# Mutating an antibody Fv against an IclR family regulator

The target is an IclR family transcriptional regulator from Cyanophyceae, possibly a single domain of it: MPFTIIAPTPGLTTRDRILELILTHPEGITVKRLSDRLNRPISMVQRCLKDLTALKIVRAKLSQDNKQWIYSPAVSNSVKID

The starting Fv, with VH and VL each numbered sequentially: VH: QVQLVQSGAEVKKPGSSVKVSCKASGGTLSNYVISWVRQAPGQGLEWMGWIFLILRLANYAQKFQGRVIITADESSNTAYMELNSLKSEDTAVYYCAKDPRDPLIKSVLGFFNGMDIWGQGTMVTVSS VL: DIVLTQTPLSLPVSLGDQASISCRSSQSFQFSLLSKSLHWYLQKPGQSPKLLIYKVSNRASGVPDRFSGSGSGTDFTLKISRVEAEDLGVYFCSQSFIPLPVTFGAGTKLELK

Predicted starting complex, target first:
Amino acid sequence: MPFTIIAPTPGLTTRDRILELILTHPEGITVKRLSDRLNRPISMVQRCLKDLTALKIVRAKLSQDNKQWIYSPAVSNSVKID
Amino acid sequence: QVQLVQSGAEVKKPGSSVKVSCKASGGTLSNYVISWVRQAPGQGLEWMGWIFLILRLANYAQKFQGRVIITADESSNTAYMELNSLKSEDTAVYYCAKDPRDPLIKSVLGFFNGMDIWGQGTMVTVSS
Amino acid sequence: DIVLTQTPLSLPVSLGDQASISCRSSQSFQFSLLSKSLHWYLQKPGQSPKLLIYKVSNRASGVPDRFSGSGSGTDFTLKISRVEAEDLGVYFCSQSFIPLPVTFGAGTKLELK
Repeated sequence: MPFTIIAPTPGLTTRDRILELILTHPEGITVKRLSDRLNRPISMVQRCLKDLTALKIVRAKLSQDNKQWIYSPAVSNSVKID
Repeated sequence: QVQLVQSGAEVKKPGSSVKVSCKASGGTLSNYVISWVRQAPGQGLEWMGWIFLILRLANYAQKFQGRVIITADESSNTAYMELNSLKSEDTAVYYCAKDPRDPLIKSVLGFFNGMDIWGQGTMVTVSS
Repeated sequence: DIVLTQTPLSLPVSLGDQASISCRSSQSFQFSLLSKSLHWYLQKPGQSPKLLIYKVSNRASGVPDRFSGSGSGTDFTLKISRVEAEDLGVYFCSQSFIPLPVTFGAGTKLELK
């Protein structure tokens, strides 16, 4: 599990806080968890995620049980090194 | 004070490969994101990719995907950039540069502080 | 990819003039974390680029206070309050925000009239 500085960055908008949370969760994070963490409506979070996906900053995939979308940083052009 | 010292100028034929080295001194290579940036004569700066050893990842610009390989040797504190299938359009000065990310943050992928130290550049000339 | 548009591409000045260089980002959404990943470099003739300003407004070590950066959203500005001969060269803005590709503006050549 990567280690991060958890404290919110002062002066950020809700959209920036969503982005910050996704970048600090490389394993992925759900819309519900984002909504709960930020105390914001699911619809607002979903709109932000649509924008971030269009910018190719985040990517979405279905959970193993296919019941919810999981968002993570879009690092698809990266190559693992040994 | 960190320094990045690159290998010397090279003259190559089209279709061949070049491997440029970038040796760090005064700091540990694995603590930095190392980027490779090139500049064709009279032109601007073009990012090629980076290597980030903490994440064990290399990332390549789409234009160079499939032709560029960025590696590092931790024991020699040296990063490498290899460019294959050279064309005359690849004639440029190739730079390595480091970004001193916060060492307490291992996975924050969105935070760069800018390339604060650059190598001296390596001229690669591709001519028939 | 984020496209950075610099204006002007050439900026002729006299020594002692104030100079102002603009960098505009192509991104259509207002994420200040993305905006704050904007940096400025100076490349003097025959030299490697040198970091001047990082994260919009922070001067790199050793950079004189006549250099200042500002901006938000998509619009960013580098100002030089009193141009000196050592300031001549090409200025690049750059945006670096993983996982996005690093991009550079085309450059602005600061040169004597």

All structures and binding effects described here are model predictions, not experimental findings.

## 1. VH F111Y

VH F111Y yields a binder predicted to grip the target about as firmly as the starting design, which remains the baseline. The mutation adds a hydroxyl to a CDR-H3 ring that makes no steady target contact in either form.

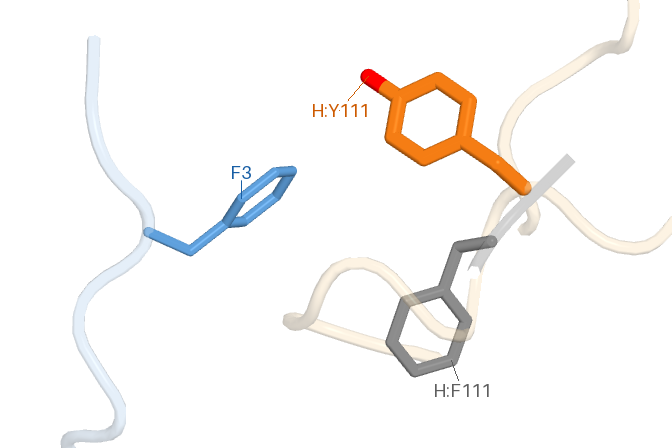
VH F111Y near target Phe3, with the old side chain gray, the new one orange and target residues blue. Only one of the repeated predictions is pictured each time, with dashes for its possible hydrogen bonds; the discussion ignores those that don't recur across predictions.

## 2. VH L109Y

With VH L109Y, the predicted interface is better than the baseline's, and this candidate becomes the new baseline. In CDR-H3, leucine and tyrosine alike only graze target Leu23. However, the pose shifts, and VL Gln30 gains packing and a hydrogen bond with target Arg15. Any benefit from the ring seems indirect.

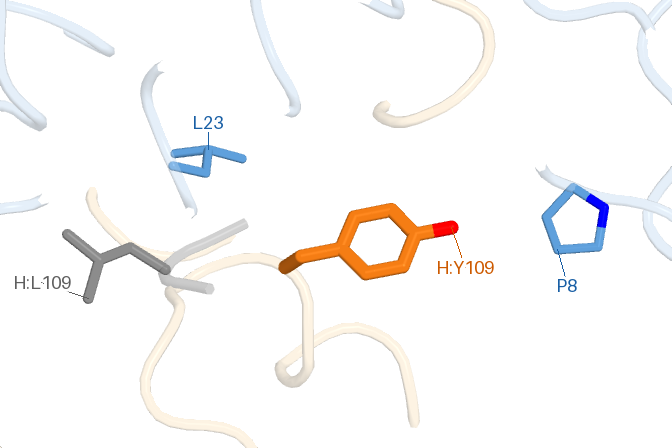
VH L109Y with target Pro8 and Leu23, the old binder overlaid on the new pose.

## 3. VH G110S

Consider VH G110S. Predicted affinity falls, and the baseline stands. Neither residue contacts the target steadily, but VL Gln30 stops packing against target Arg15. Glycine may permit a CDR-H3 conformation that serine disfavors.

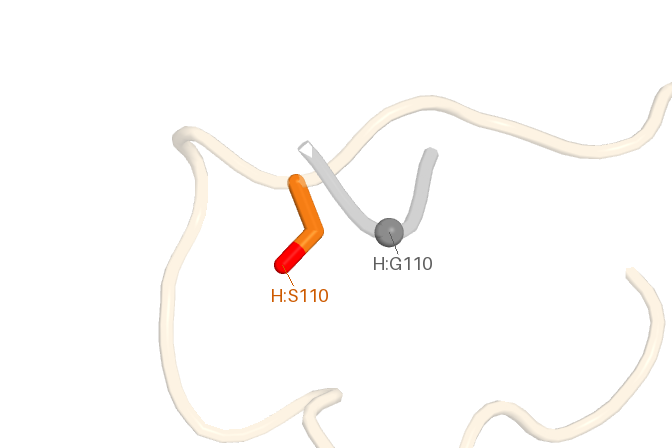
VH G110S, with no target residue near enough to draw.

## 4. VH L57P, VH V108A and VL L100Y

Think of VH L57P, VH V108A and VL L100Y together as a large downgrade to predicted binding, and the set is dropped. In the baseline, VH Leu57 packs against target Lys80, VL Leu100 rests on target Ile57, and VH Val108 has no steady partner. The candidate has no reliable pose. Proline could distort CDR-H2 where it pairs with the target's backbone, but its effect is not isolated.

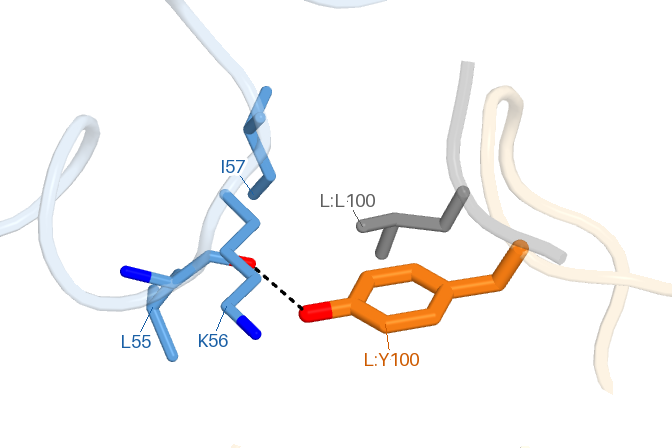
VL L100Y with target Leu55, Lys56 and Ile57.

## 5. VL F97Y

The next candidate is VL F97Y, a looser predicted binder than the baseline, which is kept. VL Phe97, in CDR-L3, lies against target Leu19, Leu23 and Ile57, whereas the tyrosine version cannot be placed with confidence. This hydrocarbon patch probably offers a hydroxyl no partner to replace the water it gives up.

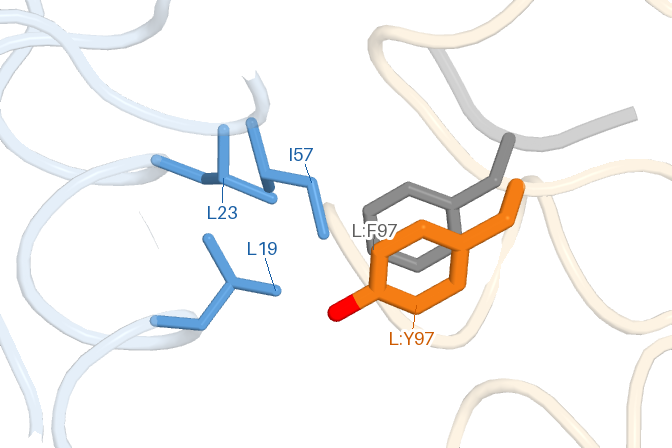
VL F97Y with target Leu19, Leu23 and Ile57.

## 6. VL K36R

If we introduce VL K36R, predicted binding holds steady, and the baseline is unchanged. The swap preserves a positive charge in CDR-L1, and neither side chain has a lasting target contact.

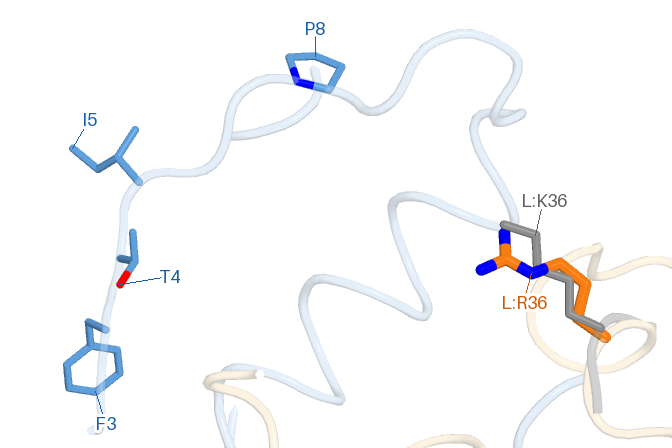
VL K36R with target Phe3, Thr4, Ile5 and Pro8.

## 7. VH Y109V, VL F31M and VL F97L

Combining VH Y109V, VL F31M and VL F97L yields a binder predicted to grip less firmly, so the baseline stays. In a shifted pose, VH Val109 packs against target Leu12 and Glu20, but the light chain gives up much more. VL Phe31 covers target Arg15, Leu19, Cys48, Leu52 and Leu55, while methionine only brushes Arg15. VL Leu97 barely reaches target Leu19 and Ile57, and VL Gln30 and Leu33 also lose contacts. Removing two broad VL rings is a plausible cause, though the three mutations cannot be separated.

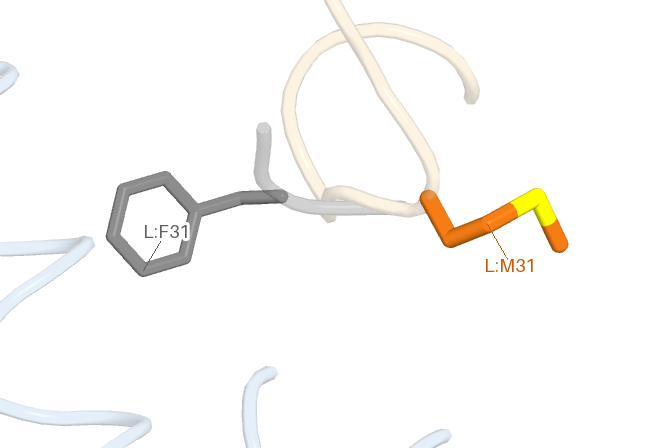
VL F31M, the old binder overlaid on the new pose, with no target residue near enough to draw.

## 8. VL L100Y

For VL L100Y alone, the predicted interface is worse than the baseline's, and leucine is retained. Tyrosine keeps the CDR-L3 packing on target Ile57 and adds a hydrogen bond to the backbone of target Lys56. The pose moves, however: VH Tyr109 gains target Leu12, but VL Gln30 loses target Arg15 and VL Phe31 loses target Leu19. The new bond apparently does not repay the repositioning.

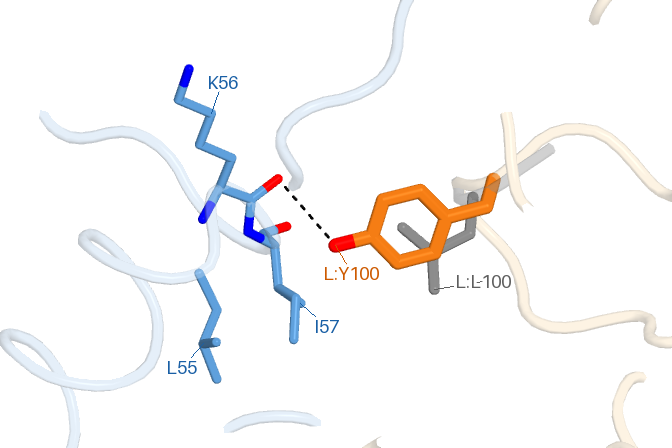
VL L100Y with target Leu55, Lys56 and Ile57.

## 9. VL L33G, L34V and L100I

Consider VL L33G, L34V and L100I together. Predicted affinity drops sharply, no dependable pose emerges, and the baseline is kept. VL Leu33 normally packs against target Leu12, Asp16 and Leu19, with a backbone hydrogen bond to Asp16, while VL Leu34 and Leu100 both meet target Ile57. Deleting one leucine side chain and reshaping two others probably spoils this hydrophobic fit, in unknown shares.

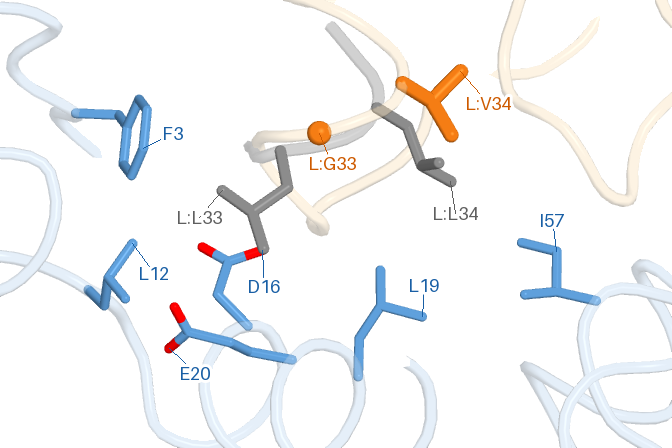
VL L33G and L34V overlaid on the earlier pose, with target Phe3, Leu12, Asp16, Leu19, Glu20 and Ile57.

## 10. VL F31R

Think of VL F31R as a major downgrade to predicted binding, and it is not carried forward. The CDR-L1 phenylalanine spreads across target Arg15, Leu19, Cys48, Leu52 and Leu55, and with arginine the pose becomes uncertain. A positive charge is likely ill suited to a mostly nonpolar patch bordered by another arginine.

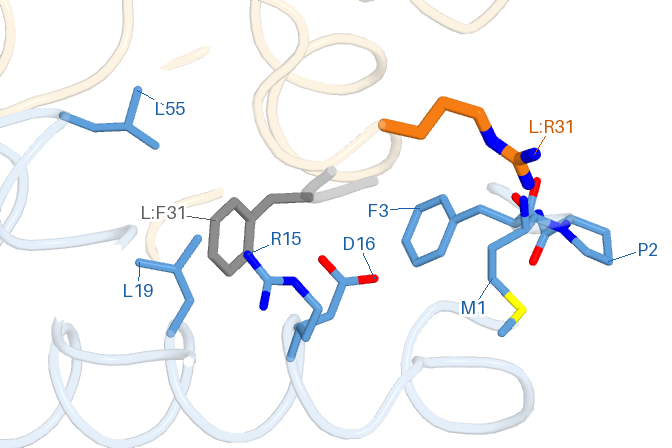
VL F31R overlaid on the earlier pose, with target Met1, Pro2, Phe3, Arg15, Asp16, Leu19 and Leu55.

## 11. VH I51L

Here the candidate is VH I51L, predicted to bind about as tightly as the baseline, which stays. Isoleucine in CDR-H2 packs against target Ile81. Leucine hardly touches it, but VH Arg56 takes up packing there, perhaps compensating. VL Gln30 also lets go of target Arg15, suggesting that this contact is dispensable.

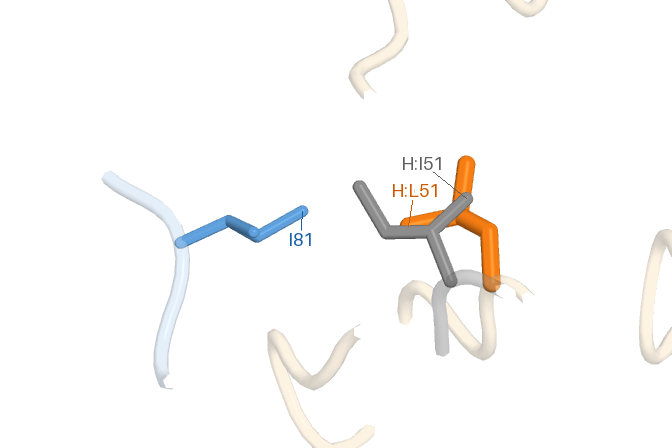
VH I51L with target Ile81.

## 12. VH A58L, VL Q30N and VL P99L

If we introduce VH A58L, VL Q30N and VL P99L, we see looser predicted binding, and the baseline holds. VL Asn30 still engages target Arg15, but VL Leu99 only skims target Ile57 and Ala74, where proline packs. The backbone hydrogen bond from VH Ala58 to target Val79 disappears as the pose shifts. So do the bonds from VH Asn59 to target Ser78 and from VH Tyr60 to target Asn77. New packing on target Phe3 and Ile81 seems not to offset this unpairing, which cannot be assigned to one mutation.

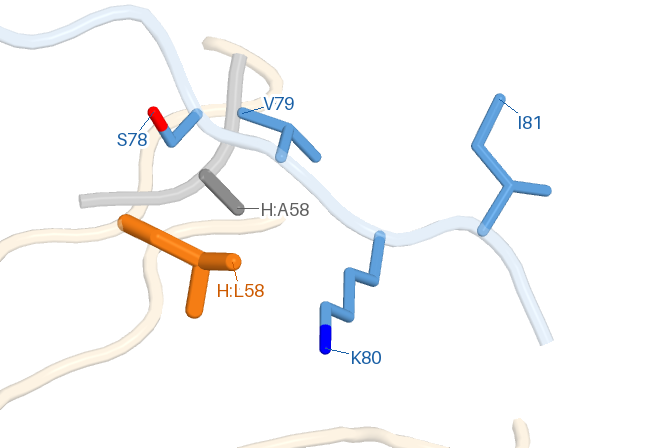
VH A58L with target Ser78, Val79, Lys80 and Ile81.

## 13. VH L53M, VH S107G and VL L33Y

Together, VH L53M, VH S107G and VL L33Y yield a binder with a weaker predicted grip and no trustworthy pose, so the baseline remains. VH Leu53 and Ser107 only graze target Ile81 and Leu23, respectively. VL Leu33 has more to lose, being fitted against target Leu12, Asp16 and Leu19. Tyrosine may crowd that site, though the VH mutations could contribute.

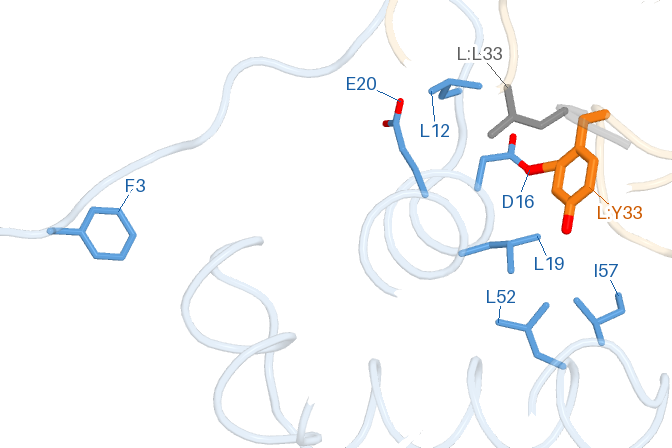
VL L33Y with target Phe3, Leu12, Asp16, Leu19, Glu20, Leu52 and Ile57.

## 14. VH R56G

With VH R56G, the predicted interface is worse, and the baseline keeps its arginine. VH Arg56 forms a backbone-to-backbone hydrogen bond with target Ile81, whereas glycine merely brushes target Val79. The pose shifts, and VH Leu57, Ala58 and Asn59 lose their hold on target Lys80, Val79 and Ser78, respectively. Glycine has the atoms for the same bond, so its flexibility may be what unsettles this stretch of CDR-H2.

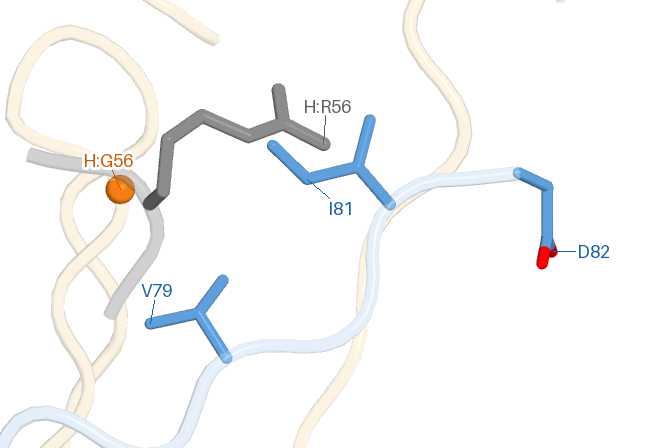
VH R56G with target Val79, Ile81 and Asp82.

## 15. VH P100R, VH F111Y and VL F29L

Consider VH P100R, VH F111Y and VL F29L together. Predicted affinity rises greatly, making this candidate the new baseline. None of these positions contacts the target steadily, before or after. Instead the pose changes: VH Trp50, Leu55 and Arg56 gain packing on target Leu23, Thr24 and Ile81, respectively, while VL Gln30 and Phe31 give up contacts with target Arg15 and Leu19. Reshaped loops are a plausible explanation. VH F111Y was neutral alone, but each mutation's share in this combination is unknown.

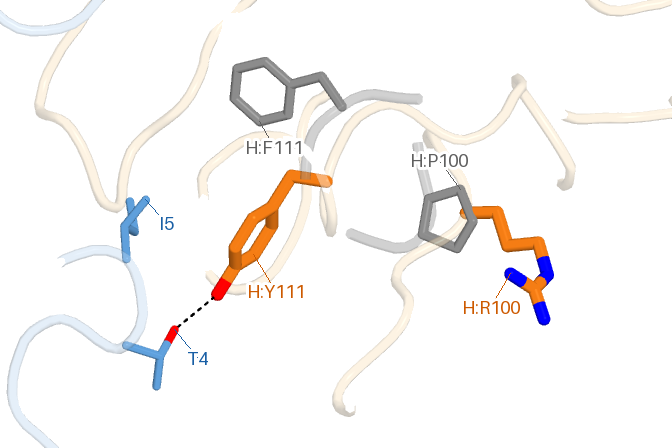
VH F111Y and P100R with target Thr4 and Ile5, the old binder overlaid on the new pose.

## 16. VH Y109K

Think of VH Y109K as a steep downgrade to predicted binding, leaving the baseline in place. VH Tyr109 now packs against target Leu12 and Asp16 and hydrogen-bonds to the Asp16 backbone. Lysine barely touches either, despite a charge complementary to aspartate. As the pose moves, VL Phe31 gains target Leu55, but VH Trp50, VL Leu34 and VL Ser35 lose target Leu23, Gly11 and Asp16, respectively. The ring's shape appears more valuable here than charge.

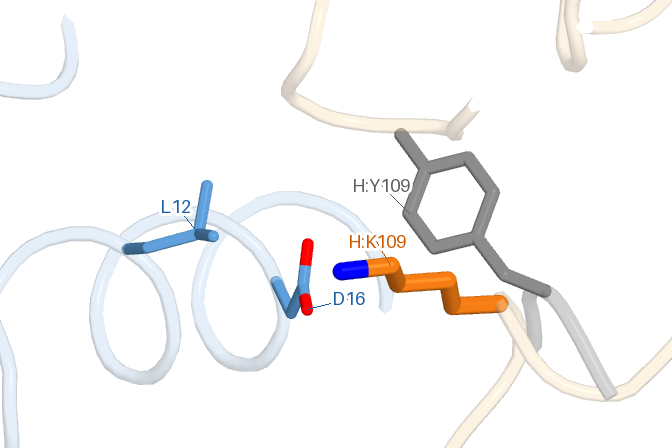
VH Y109K with target Leu12 and Asp16, the old binder overlaid on the new pose.

## 17. VH Y111D

The candidate here is VH Y111D, a far looser predicted binder than the baseline, and it is set aside. Neither residue holds the target directly, yet the pose shifts and VH Trp50, Leu55 and Arg56 lose the packing gained in candidate 15. New contacts from VH Asn59 and Tyr109 evidently do not compensate. Since phenylalanine and tyrosine performed alike earlier, an aromatic ring here may support the conformation of CDR-H3.

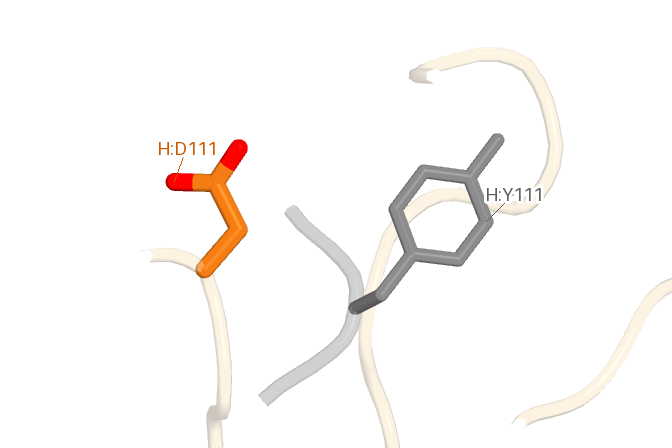
VH Y111D, the old binder overlaid on the new pose, with no target residue near enough to draw.

## What the target asks of a binder

The best design is candidate 15, carrying VH P100R, L109Y and F111Y with VL F29L: VH: QVQLVQSGAEVKKPGSSVKVSCKASGGTLSNYVISWVRQAPGQGLEWMGWIFLILRLANYAQKFQGRVIITADESSNTAYMELNSLKSEDTAVYYCAKDRRDPLIKSVYGYFNGMDIWGQGTMVTVSS VL: DIVLTQTPLSLPVSLGDQASISCRSSQSLQFSLLSKSLHWYLQKPGQSPKLLIYKVSNRASGVPDRFSGSGSGTDFTLKISRVEAEDLGVYFCSQSFIPLPVTFGAGTKLELK

It is predicted to bind far better than the starting design, with moderate confidence in the modelled interface.

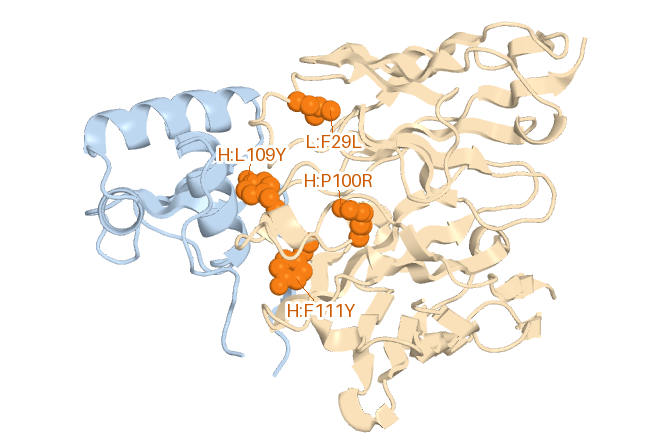
The final complex, with the target pale blue, the binder pale orange and side chains that differ from the start as orange spheres.

The predictions favor backbone pairing along target Asn77 to Ile81. VH Arg56, Ala58 and Tyr60 supply those hydrogen bonds, VH Asn59 bonds to target Ser78, and VH Ile51 and Leu57 add nonpolar packing. Glycine at VH 56 is disfavored, as are the combinations placing proline at VH 57 or leucine at VH 58.

They also favor hydrophobic cover for target Leu19, Leu23 and Ile57, provided by VH Trp50 and VL Phe97, Ile98, Pro99 and Leu100. Tyrosine is best avoided at VL 97 and 100. Around target Leu12 and Asp16, they favor tyrosine over lysine at VH 109, alongside VL Leu34 for packing and VL Ser32 and Ser35 for hydrogen bonds to Asp16. Arginine at VL 31 is strongly disfavored, at least in the earlier pose.

Finally, the predictions favor preserving residues that may shape CDR-H3, namely glycine at VH 110 and an aromatic ring at VH 111. Both improvements arise at positions with little or no target contact at the time, so a mutation is best judged by its effect on the whole pose.